Minibinder design against a Lachnospiraceae multidrug transporter

A binder for this site had to cover nonpolar side chains on neighbouring helices while accommodating the acidic and basic groups scattered around them. The target was a multidrug transporter from Lachnospiraceae, possibly just one domain of it, and the binder was a helical protein of 75 residues.

Target sequence: MDIRKQDWKLFREKVPEWQELYMEKLLKQYIALLSDESSYASKRFWKLDEKIKKDKRTPGVQLQLDKSEMEIDTAHLIMDGAITLDDLSDFSKEFQDTVNSLIERFN

Starting binder: SIYEEKAKELAKAAEDLLKKVREYPLKEALKRFDILRSKSKELVSKAPDLKEAHDYIKYQLLRIYKAIIEMAKAQ

Modelled complex:
Amino acid sequence: MDIRKQDWKLFREKVPEWQELYMEKLLKQYIALLSDESSYASKRFWKLDEKIKKDKRTPGVQLQLDKSEMEIDTAHLIMDGAITLDDLSDFSKEFQDTVNSLIERFN
Amino acid sequence: SIYEEKAKELAKAAEDLLKKVREYPLKEALKRFDILRSKSKELVSKAPDLKEAHDYIKYQLLRIYKAIIEMAKAQ
């Protein structure tokens, strides 16, 4: 099996796991937002609405899996804080280097 | 606003570069990419609330740079 096909298989397996863990973090943020008694209930309600609308547009919540985009999607996940470079340890060296190059050029 | 129009112009420039990036020599493609990346960073600093526009431009720039990496490997 070629290295890119192996990375693609791993990517399809990892993304749902990464998203589940990331959404756990988001849920904690929503609970904290809703629990902020220094803010009116109506303000907390509309802040939550706005935050969910924004979060669901991110690859950590919704992602159409496409082999040609896997490095770009992974770089975006890292830049959003959903995962880190350490989460890529089982991917090929080439995949890790490409993702790292994308991130470093942007920062 | 003026920043919304600047964001649209930058998005269009990124789309245009993505279509043509493989037609440039590698060094020129990098130069054009770096100009757009710098403009994107400035726009984020000046108008951080345009989050959808910034995310779209980020995706386009990621696509451009991946194409540049592929061009470099094809050498």

All structures and outcomes here are model predictions, with no experimental testing behind them.

The starting binder faced the target with its third helix and part of its second. Each candidate was made from, and compared with, the best design so far, called the reference. Mutations always refer to the binder.

1. The first candidate was R63P+Y65W+K73F, all in helix 3. Arg63 had paired with the target's Glu69 and touched Ile72, Tyr65 had rested on target Leu102 and Arg105, and Lys73 had paired with target Glu94. The prediction was that these mutations may render the binder far less potent than the reference. No reliable pose emerged. Two salt-bridging charges were gone and proline tends to disrupt helices, but the effects could not be separated.

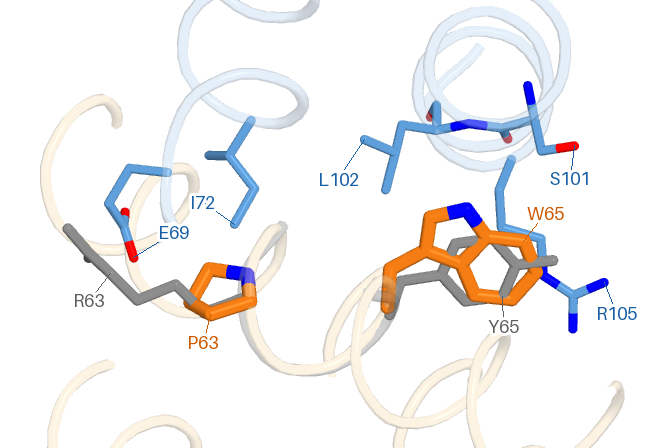
Y65W and R63P overlaid on the earlier pose near target Glu69, Ile72, Leu102 and Arg105, with old side chains gray, new ones orange and target residues blue. Here and below, any dashes link polar atoms that lie close in one sampled model; the discussion ignores those that don't recur across predictions.

2. K66A shortened a helix 3 lysine that had formed a salt bridge with target Glu71, hydrogen-bonded to the Ser68 backbone and lain against Ile72, though near the like charge of Arg4. Next to the reference, the variant was predicted to bind worse. Its placement was uncertain. The lysine's favorable contacts apparently outweighed any repulsion from Arg4.

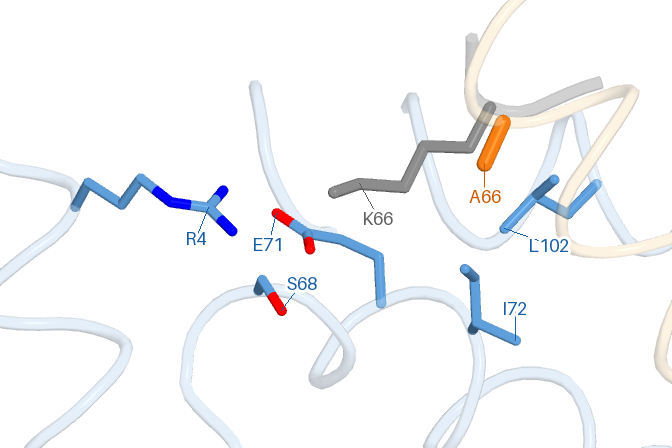
K66A with target Arg4, Ser68, Glu71 and Ile72.

3. In L30F+L62I+K73Q, Leu30 of helix 2 had only grazed target Arg105, Leu62 of helix 3 had sat among target Ile72, Met79, Leu102 and Phe106, and Lys73 had paired with target Glu94. Evaluated against the target, the variant showed a large predicted loss in affinity. It could not be placed with confidence. Branching near the backbone at 62 may have fitted poorly, though either other mutation could have been responsible.

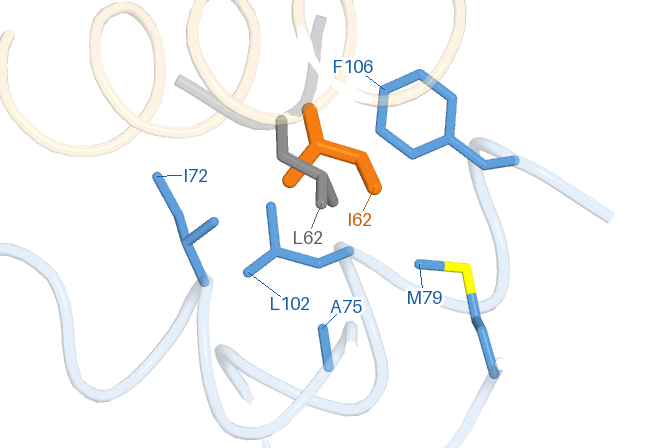
L62I with target Ile72, Met79, Leu102 and Phe106.

4. K66S put a small hydroxyl side chain in place of the lysine that reached target Ser68, Glu71 and Ile72. It was a large computed loss for binding. No dependable pose was found. Together with alanine, serine suggested that this position needed length, positive charge or both, and that polarity alone was insufficient.

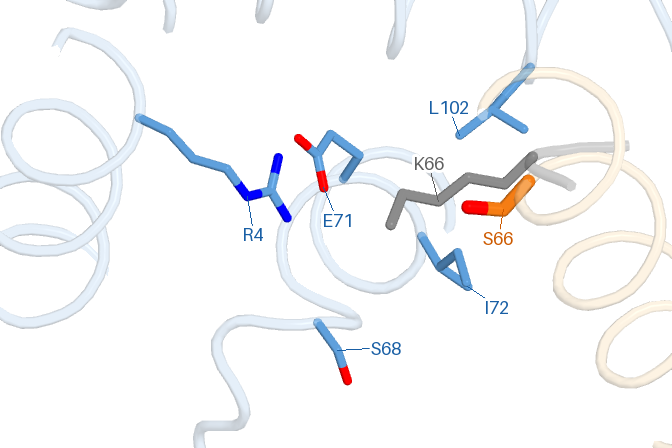
K66S with target Arg4, Ser68, Glu71 and Ile72.

5. I69T replaced a helix 3 isoleucine that had leaned on target Leu102. According to the model, it may leave the binder less potent than the reference. The binding arrangement was unresolved. Threonine keeps the branched shape but is smaller and more polar, which probably made it a poorer neighbour for leucine.

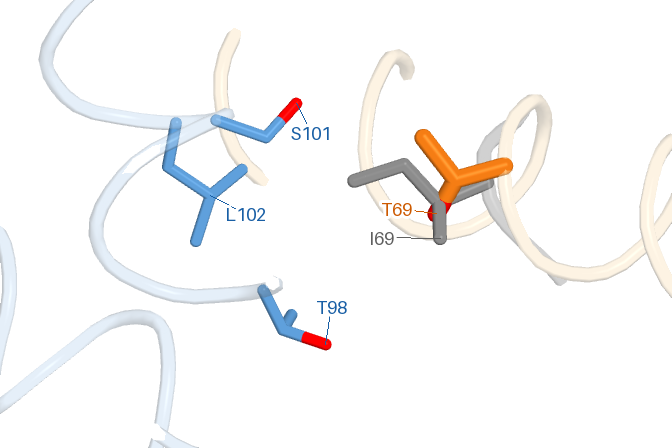
I69T with target Thr98, Ser101 and Leu102.

6. L30A+L62F+K66Y trimmed the leucine at the edge of target Arg105 and introduced two rings, replacing Leu62 in the target's nonpolar patch and Lys66 beside target Glu71. Compared with the reference, this variant was expected to bind much worse. The model settled on no convincing pose. Losing Lys66 had already been costly on its own, so this said little about phenylalanine at 62.

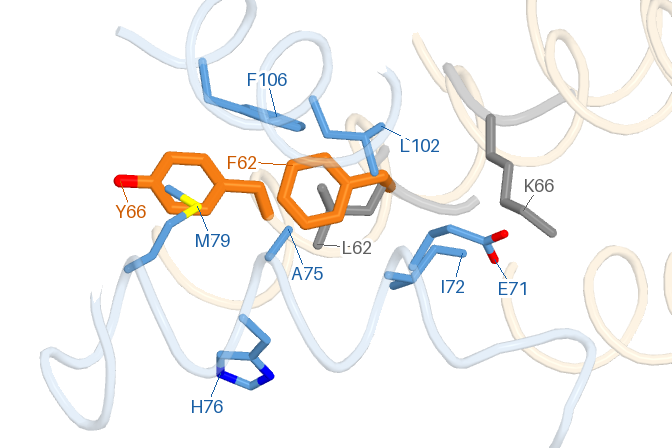
L62F and K66Y with target Glu71, Ile72, Met79, Leu102 and Phe106.

7. L62M exchanged the leucine touching target Ile72, Met79, Leu102 and Phe106 for an unbranched side chain. The computed result was a large gain in affinity, and this candidate became the reference. Met62 lay against target Ile72, His76 and Phe106. The binder's Arg37 and Tyr65 now also reached Phe106, while giving up a hydrogen bond to the Arg105 backbone and a contact with Leu102, respectively. Binder Tyr59 switched a hydrogen bond from target His76 to Glu69. Methionine's reach and flexibility probably let the surrounding interface settle more comfortably.

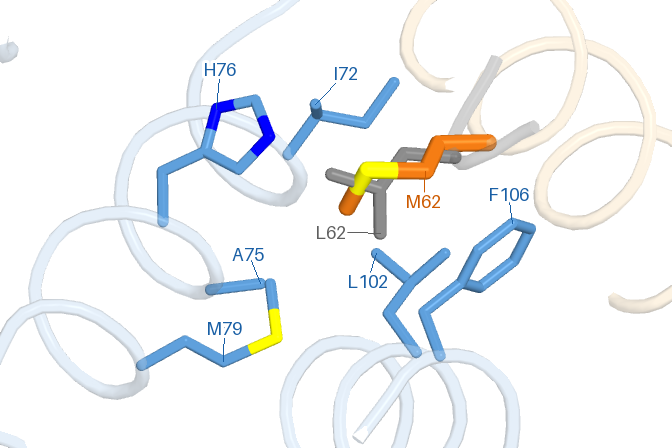
L62M with target Ile72, His76, Met79, Leu102 and Phe106.

8. F33Y+L61F+Y65W enlarged three residues that had all touched target Phe106, with Phe33 of helix 2 and Tyr65 also contacting Arg105. The combination was a heavy predicted loss for binding. The binder shifted: Tyr33 hydrogen-bonded to target His76, Phe61 met Ile72, and Trp65 lay on His76, Met79 and Asp80, hydrogen-bonding to the last. Binder Lys66 lost its bond to the target's Ser68 backbone. The added bulk may have been too much for the original arrangement around Phe106.

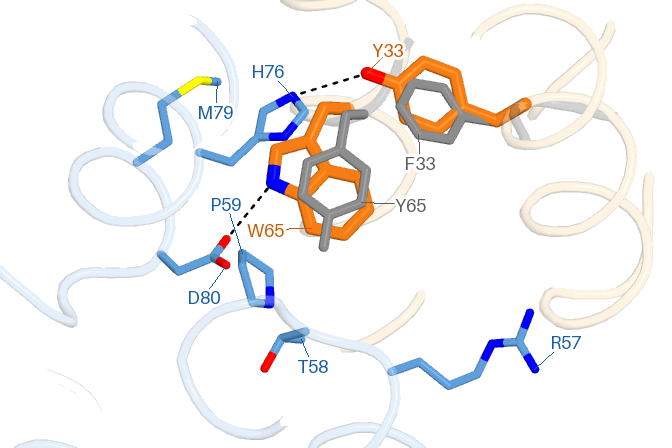
Y65W and F33Y, with the old binder overlaid on the new pose, near target Arg57, His76, Met79 and Asp80.

9. Y59E replaced a helix 3 tyrosine that had contacted target Glu69 and Ile72 and hydrogen-bonded to Glu69. The model indicated that it may make the binder far less potent than the reference. No trustworthy pose remained. Glutamate removed the aromatic surface and brought negative charge toward an acidic part of the target, and either could explain the decline.

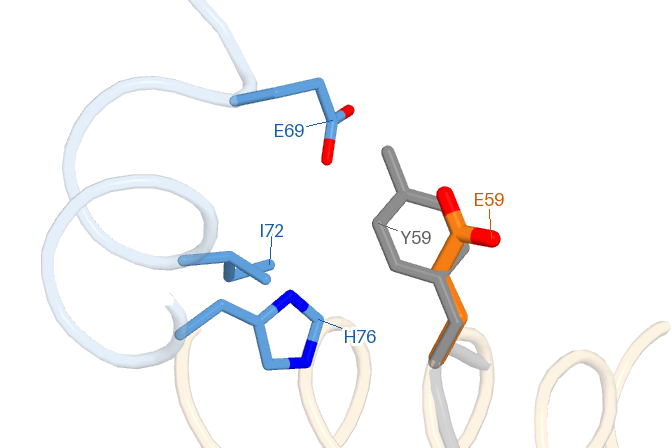
Y59E overlaid on the earlier pose, with target Glu69, Ile72 and His76.

10. Y65L+K66V+I69E altered the tyrosine on target Arg105 and Phe106, the lysine at target Ser68, Glu71 and Ile72, and an isoleucine that now merely brushed target Thr98 and Ser101. Beside the reference, the variant was modelled as binding much worse. In a shifted pose, Leu65 kept both partners, Val66 kept only Ile72, and the binder's new Glu69 paired with target Arg105. However, binder Asp34 lost its own bridge to Arg105, and binder Asp55 came near the like charge of target Asp80. The new ion pair apparently could not offset the disruption.

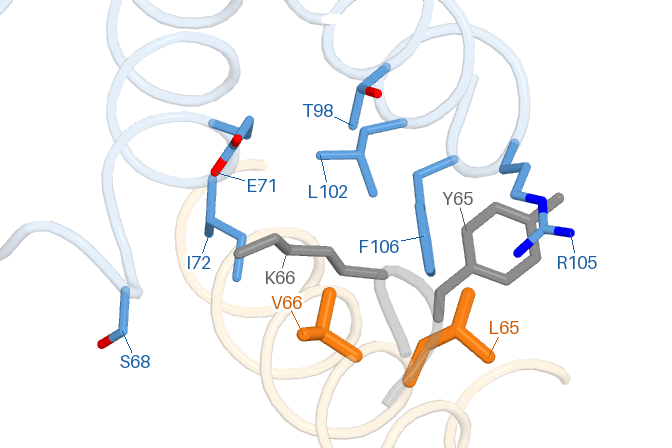
K66V and Y65L with target Ser68, Glu71, Ile72, Arg105 and Phe106.

11. L61I+M62Y+I69Q changed Leu61, which had touched target Phe106, Met62, which had touched target Ile72, His76 and Phe106, and the lightly engaged Ile69. The calculation gave a large loss in affinity. It offered no credible pose. A rigid tyrosine may have fitted less readily than methionine, but no single mutation could be blamed.

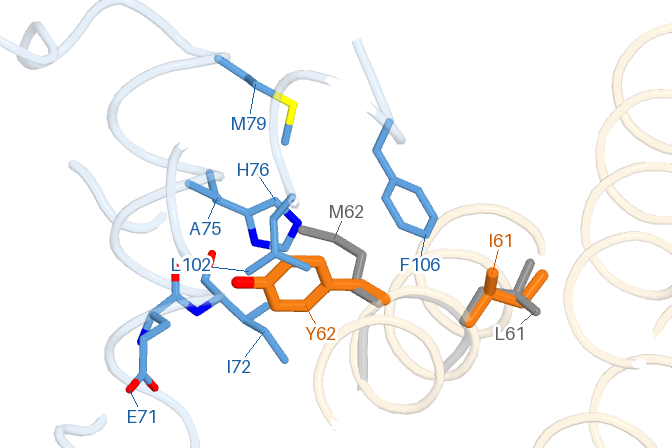
M62Y and L61I overlaid on the earlier pose, with target Ile72, His76, Met79 and Phe106.

12. E15D+R37F+K51D spanned all three helices. Arg37 had rested on target Phe106, while Glu15 and Lys51 had no lasting target contacts. The set was a predicted gain for binding and became the reference. Phe37 covered target Arg105 and Phe106, Asp51 formed salt bridges with target Lys54 and Arg57, and Asp15 remained uninvolved. Binder Tyr59 returned its hydrogen bond from target Glu69 to His76. Removing positive charges near basic target residues, and supplying a ring and an acid instead, plausibly helped, although no mutation was tried alone.

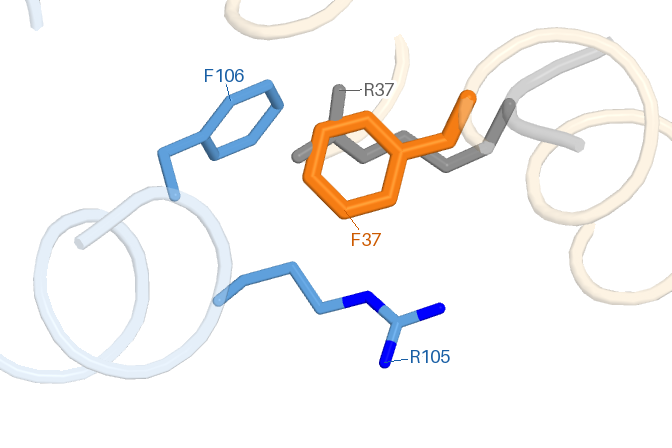
R37F with target Arg105 and Phe106.

13. E52L+M62Y+R63I involved Glu52, which had lain against target Arg57, Met62, by now on target Ile72, Met79 and Phe106, and Arg63, which had paired with target Glu69 and touched Ile72. As modelled, these mutations may render the binder less potent than the reference. Leu52 and Tyr62 retained their predecessors' partners, but Ile63 lost the salt bridge and scarcely reached Ile72. Binder Tyr59 also left target His76 for Glu69. Tyrosine could therefore be accommodated at 62, and the missing ion pair was one possible cause of the loss.

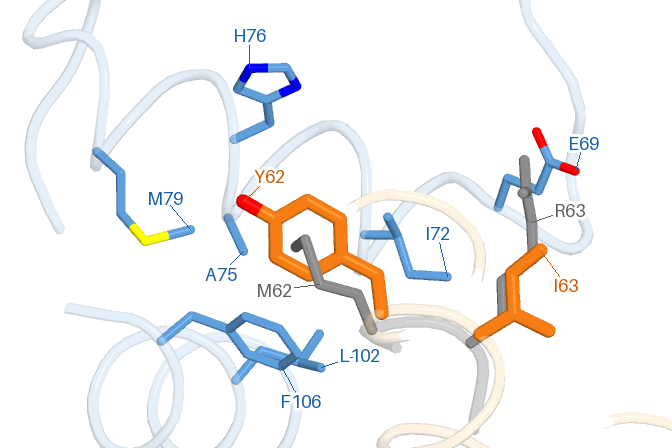
M62Y and R63I with target Glu69, Ile72, Met79 and Phe106.

14. Y65A removed the ring that lay across target Leu102, Arg105 and Phe106. Next to the reference, the variant was predicted to bind far worse. Ala65 hardly reached any of the three, and binder Phe37 lost contact with Arg105. Extra contacts by binder Met62 and Ile69 did not compensate, suggesting that the tyrosine's broad surface was an important support.

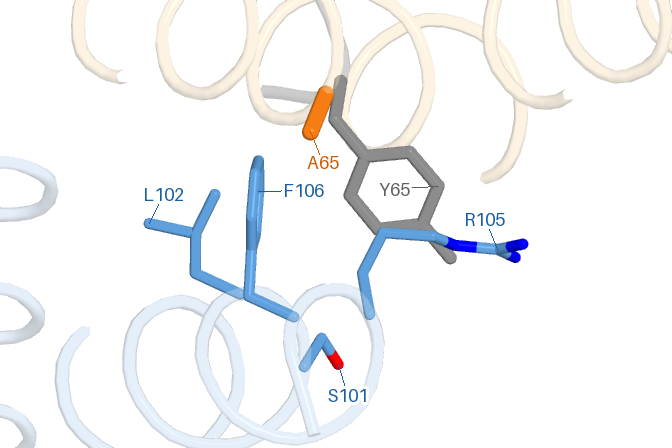
Y65A with target Ser101, Leu102, Arg105 and Phe106.

15. D51W+L61W+Y65W placed tryptophans where Asp51 had paired with target Lys54 and Arg57, Leu61 had touched target Phe106, and Tyr65 had covered target Leu102, Arg105 and Phe106. The prediction was a steep loss in affinity. Each tryptophan touched the same partners, and Trp65 added a hydrogen bond to target Ser101. Yet the salt bridges from 51 vanished, as did one between binder Asp55 and target Arg57, despite a new one from binder Glu52. The binder's hydrogen bonds to target His76 and Thr98 were also lost. Larger rings seemingly could not make up for these polar interactions.

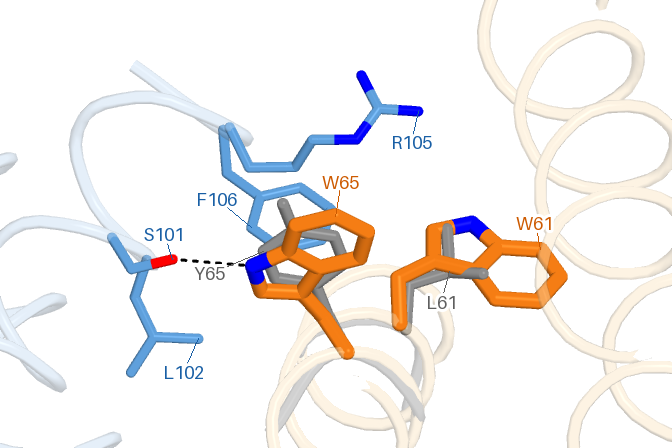
Y65W and L61W with target Ser101, Leu102, Arg105 and Phe106.

16. S40H changed a helix 2 serine with no persistent target contact. It was computed to be roughly binding-neutral, and the reference was kept. His40 did not engage the target either, which probably explained the lack of effect.

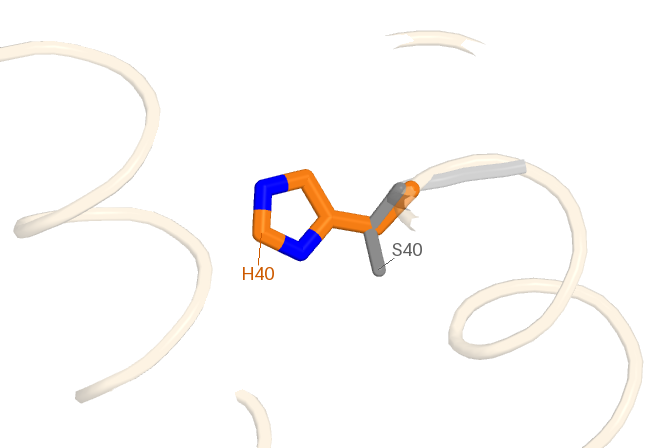
S40H, with no target residue close enough to be drawn.

The best design overall was candidate 12, carrying E15D+R37F+K51D+L62M. Its interface was modelled with confidence, and it was predicted to bind far better than the starting design.

Final binder: SIYEEKAKELAKAADDLLKKVREYPLKEALKRFDILFSKSKELVSKAPDLDEAHDYIKYQLMRIYKAIIEMAKAQ

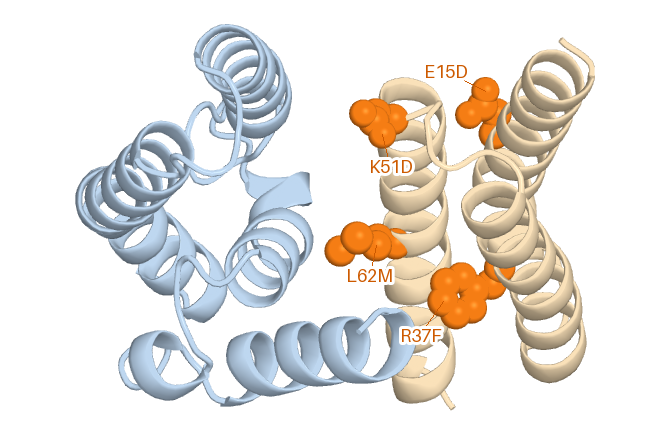
The final complex, with the target pale blue, the binder pale orange and the side chains that differ from the start as orange spheres.

For this target, the predictions favored a nonpolar centre bordered by complementary charges. Single mutations gave the clearest evidence, supporting flexible methionine at binder position 62 against target Ile72, Met79 and Phe106, and tyrosine at 65 across target Leu102, Arg105 and Phe106. They also supported tyrosine at 59, packing and hydrogen-bonding by target Ile72, Asp73 and His76, and a long, positive lysine at 66, reaching target Ser68 and Glu71. At 69, isoleucine was preferred to threonine in the starting design.

Other preferences rested on combined mutations or modelled contacts. The binder's Phe33, Phe37 and Leu61 gathered around target Phe106. Its Asp51 and Asp55 met the target's basic Lys54 and Arg57 patch, while Asp34, Arg63 and Lys73 paired with target Arg105, Glu69 and Glu94, respectively.

The predictions argued against small residues at 65 or 66 and against glutamate at 59. Candidates that crowded several larger rings into the interface or traded salt-bridging residues for nonpolar ones also fared poorly, even when they gained new contacts.